Substitutions in a minibinder against ParB-like nuclease

The target is ParB-like nuclease.

Target sequence: MAVKWLDEPETHDYDAAAAYLSMLAENDSVDGTVASLKAAKPVFRKAKDILRAADLKLLPETNAHVRSDLAKISDGKKLSPILLVRGSAVGGFPLQIADGYHRVCASYLTDENTDIPCHLVSWQ

Starting binder sequence: NKEKKLEKKYKKEFKKLIKKAQKELKKLFKKNASEEEILKVKSKFLEAYLKADPSLKDSVKEVKKAQKKSKSKMALTVAFAQFLQVNVGFPSS

This is the structural model for those sequences.
């Protein structure tokens, strides 16, 4: 079983990332960071590495959002790449999964060794 | 059907709380608000989520613990935002 991925995130994925990042920073920083995400080339990460870096647990298949993503995988549909913003040891906060947390969980539950395409940037 | 109606009520209430929290936090960030001001707003919303869904008691307790150990304004808001990711499914994309 292989998880299928889109080549690029969609507009609504960037909108979701902006909504999340707006909880963390003022508008100019959010806009700059989202622009950086749009310009980034993909990098590949394992689900366990993303979850550890974000300090987030693996959500189970009983989670409604994870279940929805598992259904997409089962139907052979492509998932959007993950949108990531680097953390800061000095600032005391981990990697931010700005969009795609549940897709990371679904990918892990399907095949923990999947190389997940990510756009990974620093805060702007 | 009774349980499904309750789930829809919680989802609608959580969506309203998320929008309100976003608006308030955006204002605080724009004016470079203090850690104390940010913490007050986060505590208000954590209590609102707990009132809406008492099963979140342990999760809210863990966020409050993380807030006391925070090193920066960003770290304070990260604990709250990740609480929403884990427990509320925000953002749903």
């Amino acid at each position: 079983m292989a998880v299928k991925w889109l080549d690029e995130p969609e507009t609504h994925d960037y909108d979701a990332a902006a909504a999340y990042l707006s909880m963390l920073a003022e508008n100019d920083s959010v806009d700059g960071t989202v622009a950086s995400l749009k310009a980034a080339k993909p990098v590949f990460r394992k689900a366990k590495d993303i979850l550890r870096a974000a300090d987030l647990k693996l959500l189970p298949e009983t989670n409604a959002h994870v279940r929805s993503d598992l259904a997409k995988i089962s139907d052979g549909k492509k998932l959007s790449p993950i949108l990531l913003v680097r953390g800061s040891a000095v600032g005391g906060f981990p990697l931010q999964i700005a969009d795609g947390y549940h897709r990371v969980c679904a990918s892990y539950l399907t095949d923990e060794n999947t190389d997940i395409p990510c756009h990974l940037v620093s805060w702007q | 059907n009774k349980e499904k109606k309750l789930e829809k009520k919680y989802k609608k209430e959580f969506k309203k709380l998320i929008k309100k929290a976003q608006k308030e936090l955006k204002k605080l960030f724009k004016k470079n608000a203090s850690e104390e001001e940010i913490l007050k707003v986060k505590s208000k919303f954590l209590e609102a989520y707990l009132k809406a869904d008492p099963s979140l008691k342990d999760s809210v307790k863990e966020v409050k613990k993380a807030q006391k150990k925070s090193k920066s304004k960003m770290a304070l808001t990260v604990a709250f935002a990740q609480f929403l990711q884990v427990n509320v499914g925000f953002p749903s994309s």

All structures and binding effects described here are computed predictions, and none comes from a laboratory measurement.

Step 1 makes N32K, E47D and Q82R in the starting binder, and my read is a large loss in predicted affinity. Binder Q82 hydrogen-bonds to the target's A54 backbone and rests against its L56. Arginine keeps L56 but trades A54 for a backbone hydrogen bond and a salt bridge with target D55. Binder K32 gains a salt bridge to target E26, while position 47 makes no lasting contact. New charge pairs do not guarantee improvement.

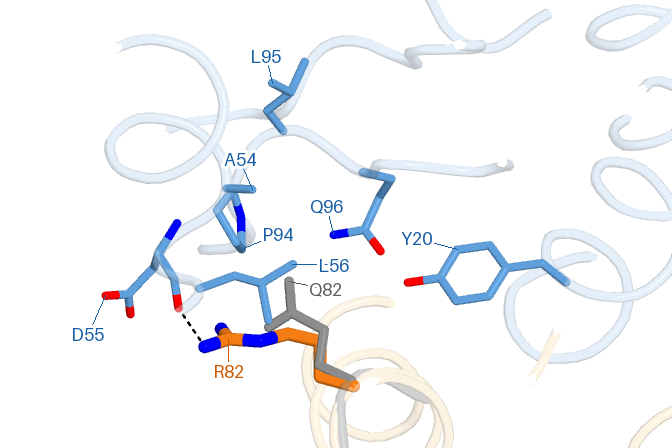
Q82R near target A54, D55 and L56, with the old side chain gray, the new one orange and target residues blue. Only one of the repeated predictions is pictured each time, with dashes for its possible hydrogen bonds; only those that persist from model to model count as bonds in the text.

With V88Q, P91Y and S93H in step 2, the binder is predicted to bind less readily. Its loop residue P91 lies against target A16 and Y20, whereas tyrosine only grazes target H65, and H93 finds no steady partner. Binder Q88, G89 and F90 pick up contacts around target L59 to A64, so the tail seems to shift to a less useful position.

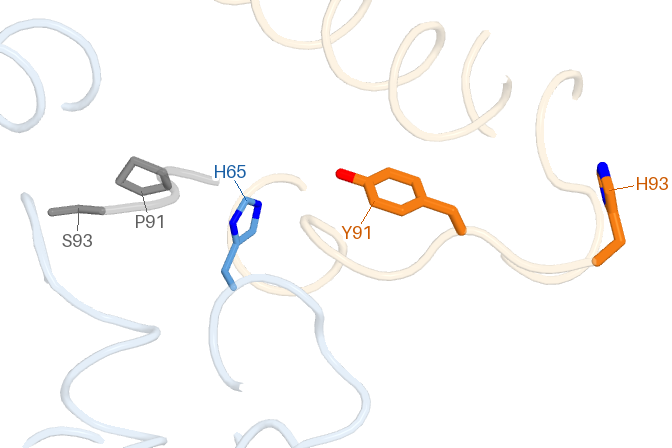
P91Y and S93H near target H65, with the old binder laid onto the new pose.

Step 3 modifies the binder through Q22F, F29D and M74L, and its predicted affinity falls sharply. Originally, binder Q22 meets target A19 and M23, F29 covers target M23 through E26, and M74 meets target L24, F93 and W123. The variant cannot be placed reliably. Putting aspartate beside nonpolar residues and a glutamate is a plausible cost, but it is not tested alone.

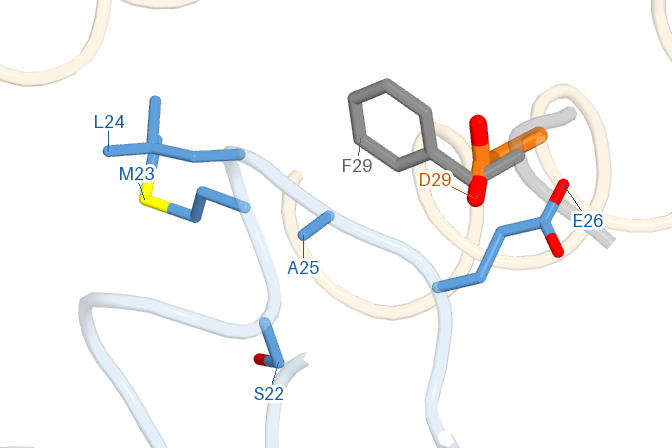
F29D beside target M23, L24, A25 and E26.

My read on V78W, step 4, is a loss in predicted affinity. Valine, in the binder's fourth helix, fits among target L24, F93, P94 and Q96. Tryptophan keeps F93 and P94 and bonds to the target's G92 backbone, but gives up L24 and Q96. Binder Q85 also loses its hydrogen bond to target Y20, suggesting that the bulky ring disturbs how the helix sits.

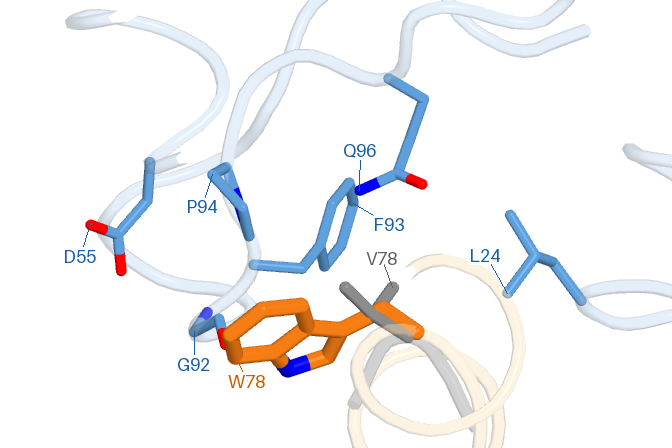
V78W among target L24, G92, F93, P94 and Q96.

Carrying V78S in step 5, the binder is expected to bind about as before. Serine exchanges valine's packing for a hydrogen bond to target Q96, which may compensate. Together with the tryptophan result, this suggests that size matters more here than hydrophobicity. The starting design remains the running best.

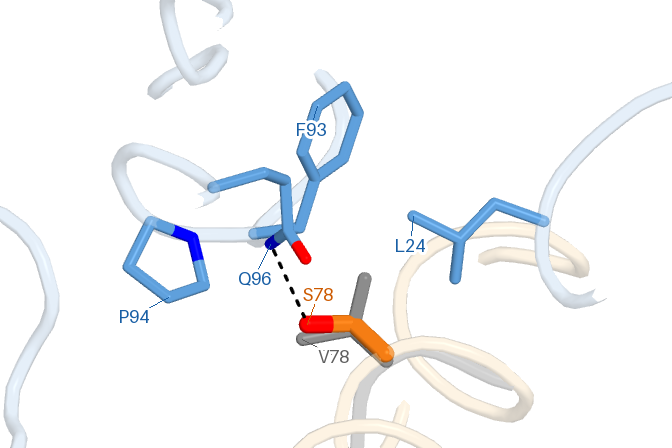
V78S among target L24, F93, P94 and Q96.

Step 6 changes the binder through M74V, and modelled affinity falls. From the fourth helix, methionine reaches target L24, F93 and W123, while valine reaches only F93. Both are nonpolar, so the likely difference is methionine's length and flexibility, which let it span this hydrophobic patch.

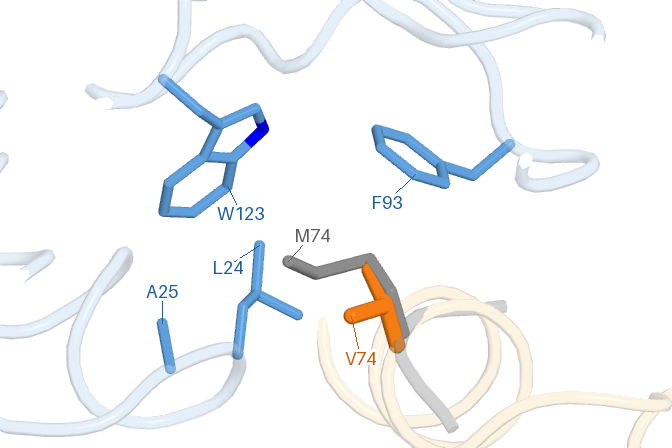
M74V near target L24, F93 and W123.

For Q22Y, L25Y and G89F in step 7, I read a large loss in computed affinity. In the binder's first helix, Q22 and L25 both lean on target M23, while loop residue G89 brushes target H65 and H102. Three added aromatic rings may crowd these sites, but no dependable model of the complex emerges to show it.

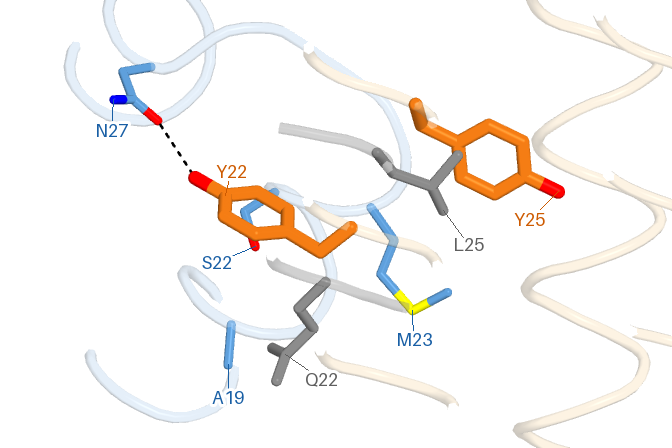
Q22Y and L25Y near target A19, S22 and M23.

With Q85W in step 8, the binder is predicted to bind far less readily. Q85, on the binder's fourth helix, hydrogen-bonds to target Y20 and the I97 backbone while nestling against target Y20 and Y101. The variant has no trustworthy bound structure. Tryptophan is probably too large and cannot reproduce an amide that both donates and accepts hydrogen bonds.

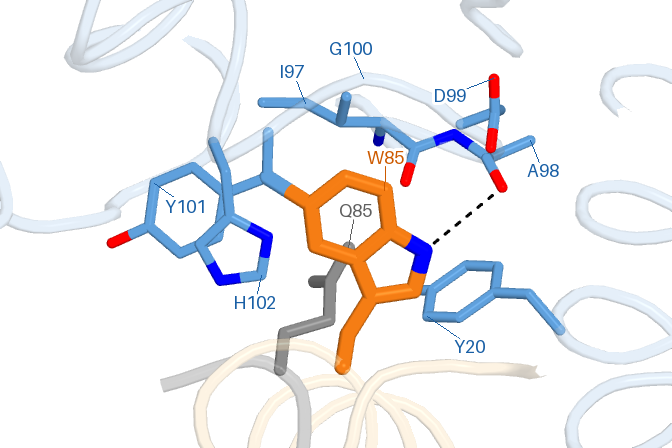
Q85W beside target Y20, I97 and Y101.

Step 9 modifies the binder through E35K, S70A and S72T, and predicted affinity rises. In a binder loop, T72 keeps serine's hydrogen bond to the target's G91 backbone and adds packing there, plausibly through its extra methyl group. Binder A81 also gains contact with target L24. Positions 35 and 70 have no steady target contact before or after, but could act indirectly, so the credit belongs to the set. All three are carried forward as the running best.

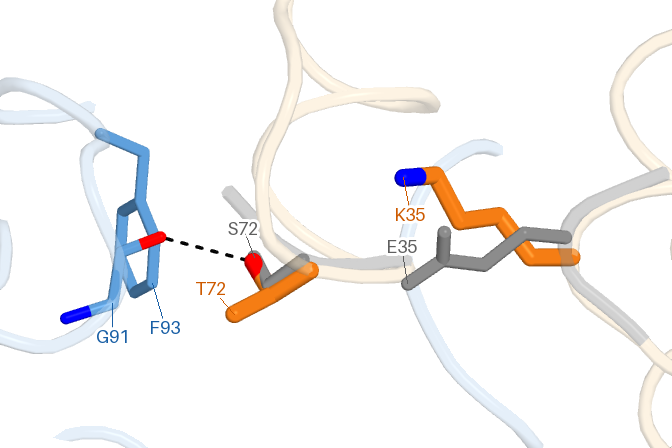
S72T and E35K, shown with target G91 and F93.

My read on step 10, with Q22L, V78I and F90V, is a large predicted loss. Leucine lacks the amide of binder Q22, which bonds to the target's A19 backbone. Isoleucine adds bulk at position 78, and valine removes the binder ring that lies across target A19, Y20 and M23. Any of these could matter, and the modelled complex is too uncertain to separate them.

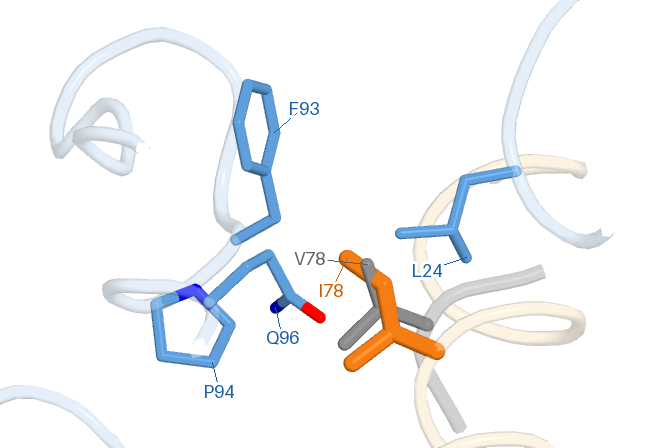
V78I among target L24, F93, P94 and Q96.

Given Q82I in step 11, the binder is expected to bind much less readily. Glutamine offers both a hydrogen bond to the target's A54 backbone and packing against target L56. Isoleucine's branched, nonpolar side chain cannot supply that bond. With no reliable placement for the variant, this explanation remains an inference, although the arginine of step 1 also loses the A54 bond.

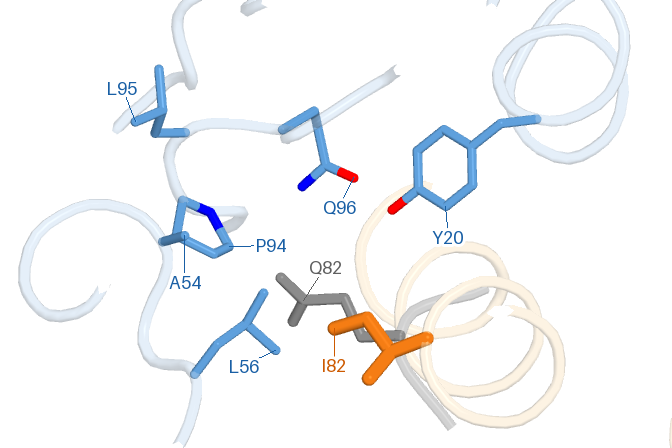
Q82I near target A54 and L56.

Step 12 alters the binder through A21L, and computed affinity holds about steady. Alanine in the first helix scarcely reaches target M23, and leucine settles against it. However, binder Q22 loses its hold on target A19 and M23, and binder A81 loses target L24. Gain and losses appear to cancel, and the substitution is not kept.

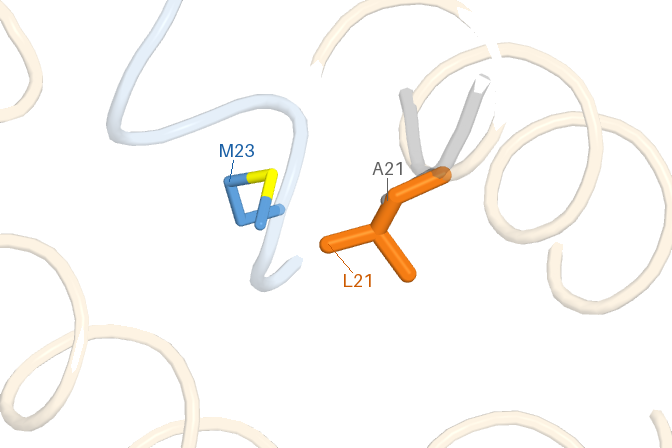
A21L beside target M23.

For T72S, Q85M and P91N in step 13, my read is a loss in modelled affinity. Binder S72 gives up the packing on target G91. Methionine at 85 touches target L56 and Y101 but lacks glutamine's hydrogen bonds. Asparagine at 91 bonds to the target backbone at A16 and A98, yet loses proline's contact with target Y20. The new bonds apparently do not repay what is lost.

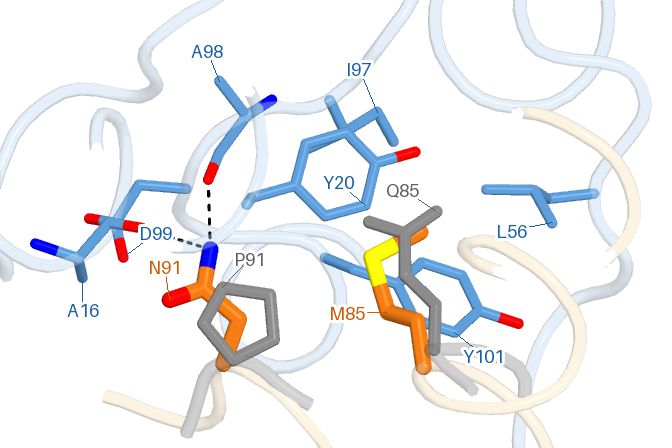
Q85M and P91N near target A16, Y20, L56, A98 and Y101.

With I18L, M74Q and F80M in step 14, the binder is predicted to bind far less readily. Glutamine at 74 retains only target F93, as valine did, perhaps because its polar tip suits the hydrophobic patch poorly. Methionine at 80 loses phenylalanine's contact with target M23, and position 18 has no steady partner either way. Thinner nonpolar packing is the likely shared cost.

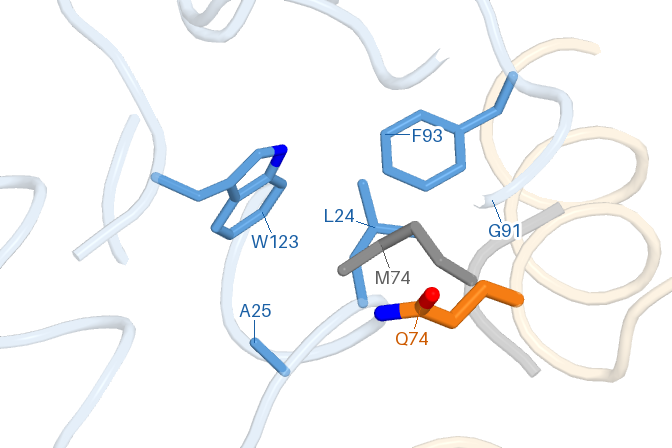
M74Q near target L24, F93 and W123.

Step 15 modifies the binder through A81G, and predicted affinity rises. Alanine in the fourth helix presses against target Y20 and L24, which glycine only skims. Binder T77 gains a hydrogen bond to the target's L24 backbone, while binder F90 loses target M23. Glycine usually destabilizes a helix, but removing the methyl group may let this one settle better against the target. A81G joins the running best.

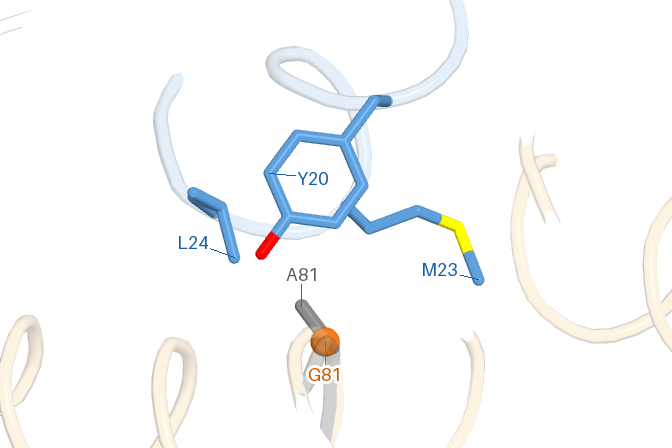
A81G beside target Y20, M23 and L24.

My read on A21I, T72S and P91G in step 16 is a drop in expected affinity. Binder I21 and F90 gain packing on target M23, and binder S92 bonds to target H65. Against that, serine at 72 loses the packing on target G91, and glycine at 91 leaves target A16 and Y20. Replacing rigid proline may also loosen the tail.

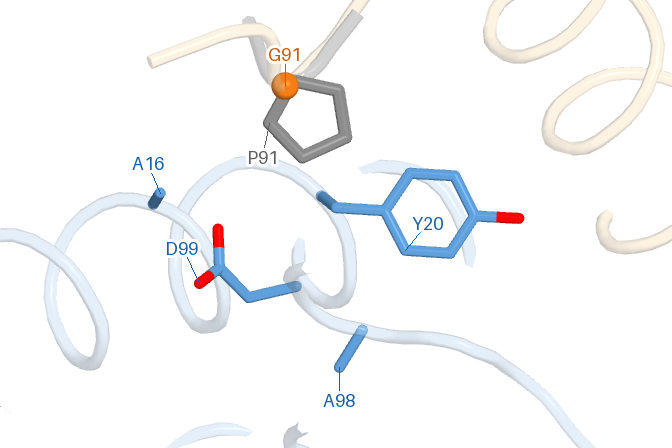
P91G near target A16, Y20 and D99.

Carrying L84F in step 17, the binder is predicted to bind less readily. Leucine in the fourth helix hardly meets target M23, whereas phenylalanine lies against it, and binder F90 regains M23 too. These added contacts do not explain the loss, and the substitution is not kept.

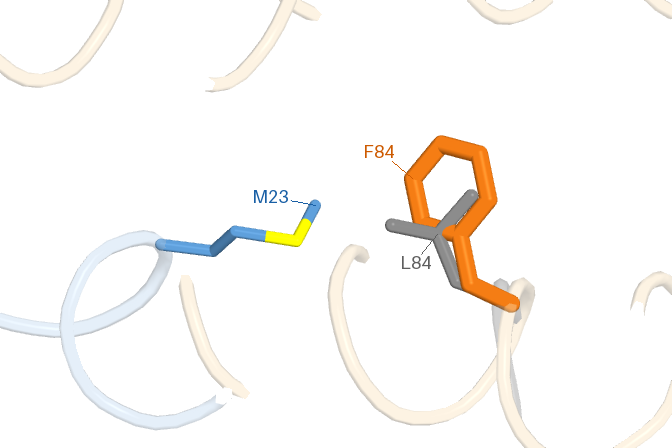
L84F beside target M23.

The best design overall comes from step 15 and carries E35K, S70A, S72T and A81G. It is predicted to bind far better than the start, and its interface is modelled with confidence.

Final binder sequence: NKEKKLEKKYKKEFKKLIKKAQKELKKLFKKNASKEEILKVKSKFLEAYLKADPSLKDSVKEVKKAQKKAKTKMALTVAFGQFLQVNVGFPSS

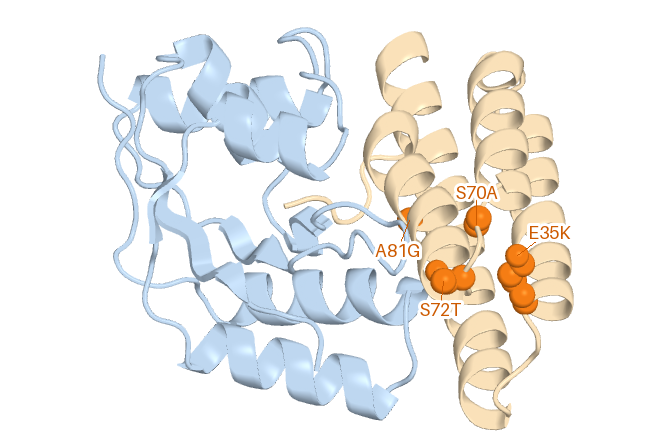
The final complex, with the target pale blue, the binder pale orange and side chains that differ from the start as orange spheres.

The predictions favor a binder that covers the target's nonpolar surface and meets its backbone with well-placed hydrogen bonds. Binder L25, F29 and F80 gather around target M23, with Q22 bonding to the nearby A19 backbone. Position 74 does best with long, flexible methionine spanning target L24, F93 and W123. Glutamine is favored at 82, for the target's A54 backbone, and at 85, for target Y20 and I97. Between these anchors, small residues are preferred: valine or serine at 78 and glycine at 81. Threonine at 72 against target G91, and binder F90 and P91 against target Y20, also appear useful, though that evidence comes only from combined substitutions.

The predictions argue against tryptophan at 78 or 85, phenylalanine at 84, a short or polar residue at 74, and giving up the glutamine hydrogen bonds. Extra contact with target M23 brings no predicted benefit by itself, so a new contact is best judged together with whatever it displaces.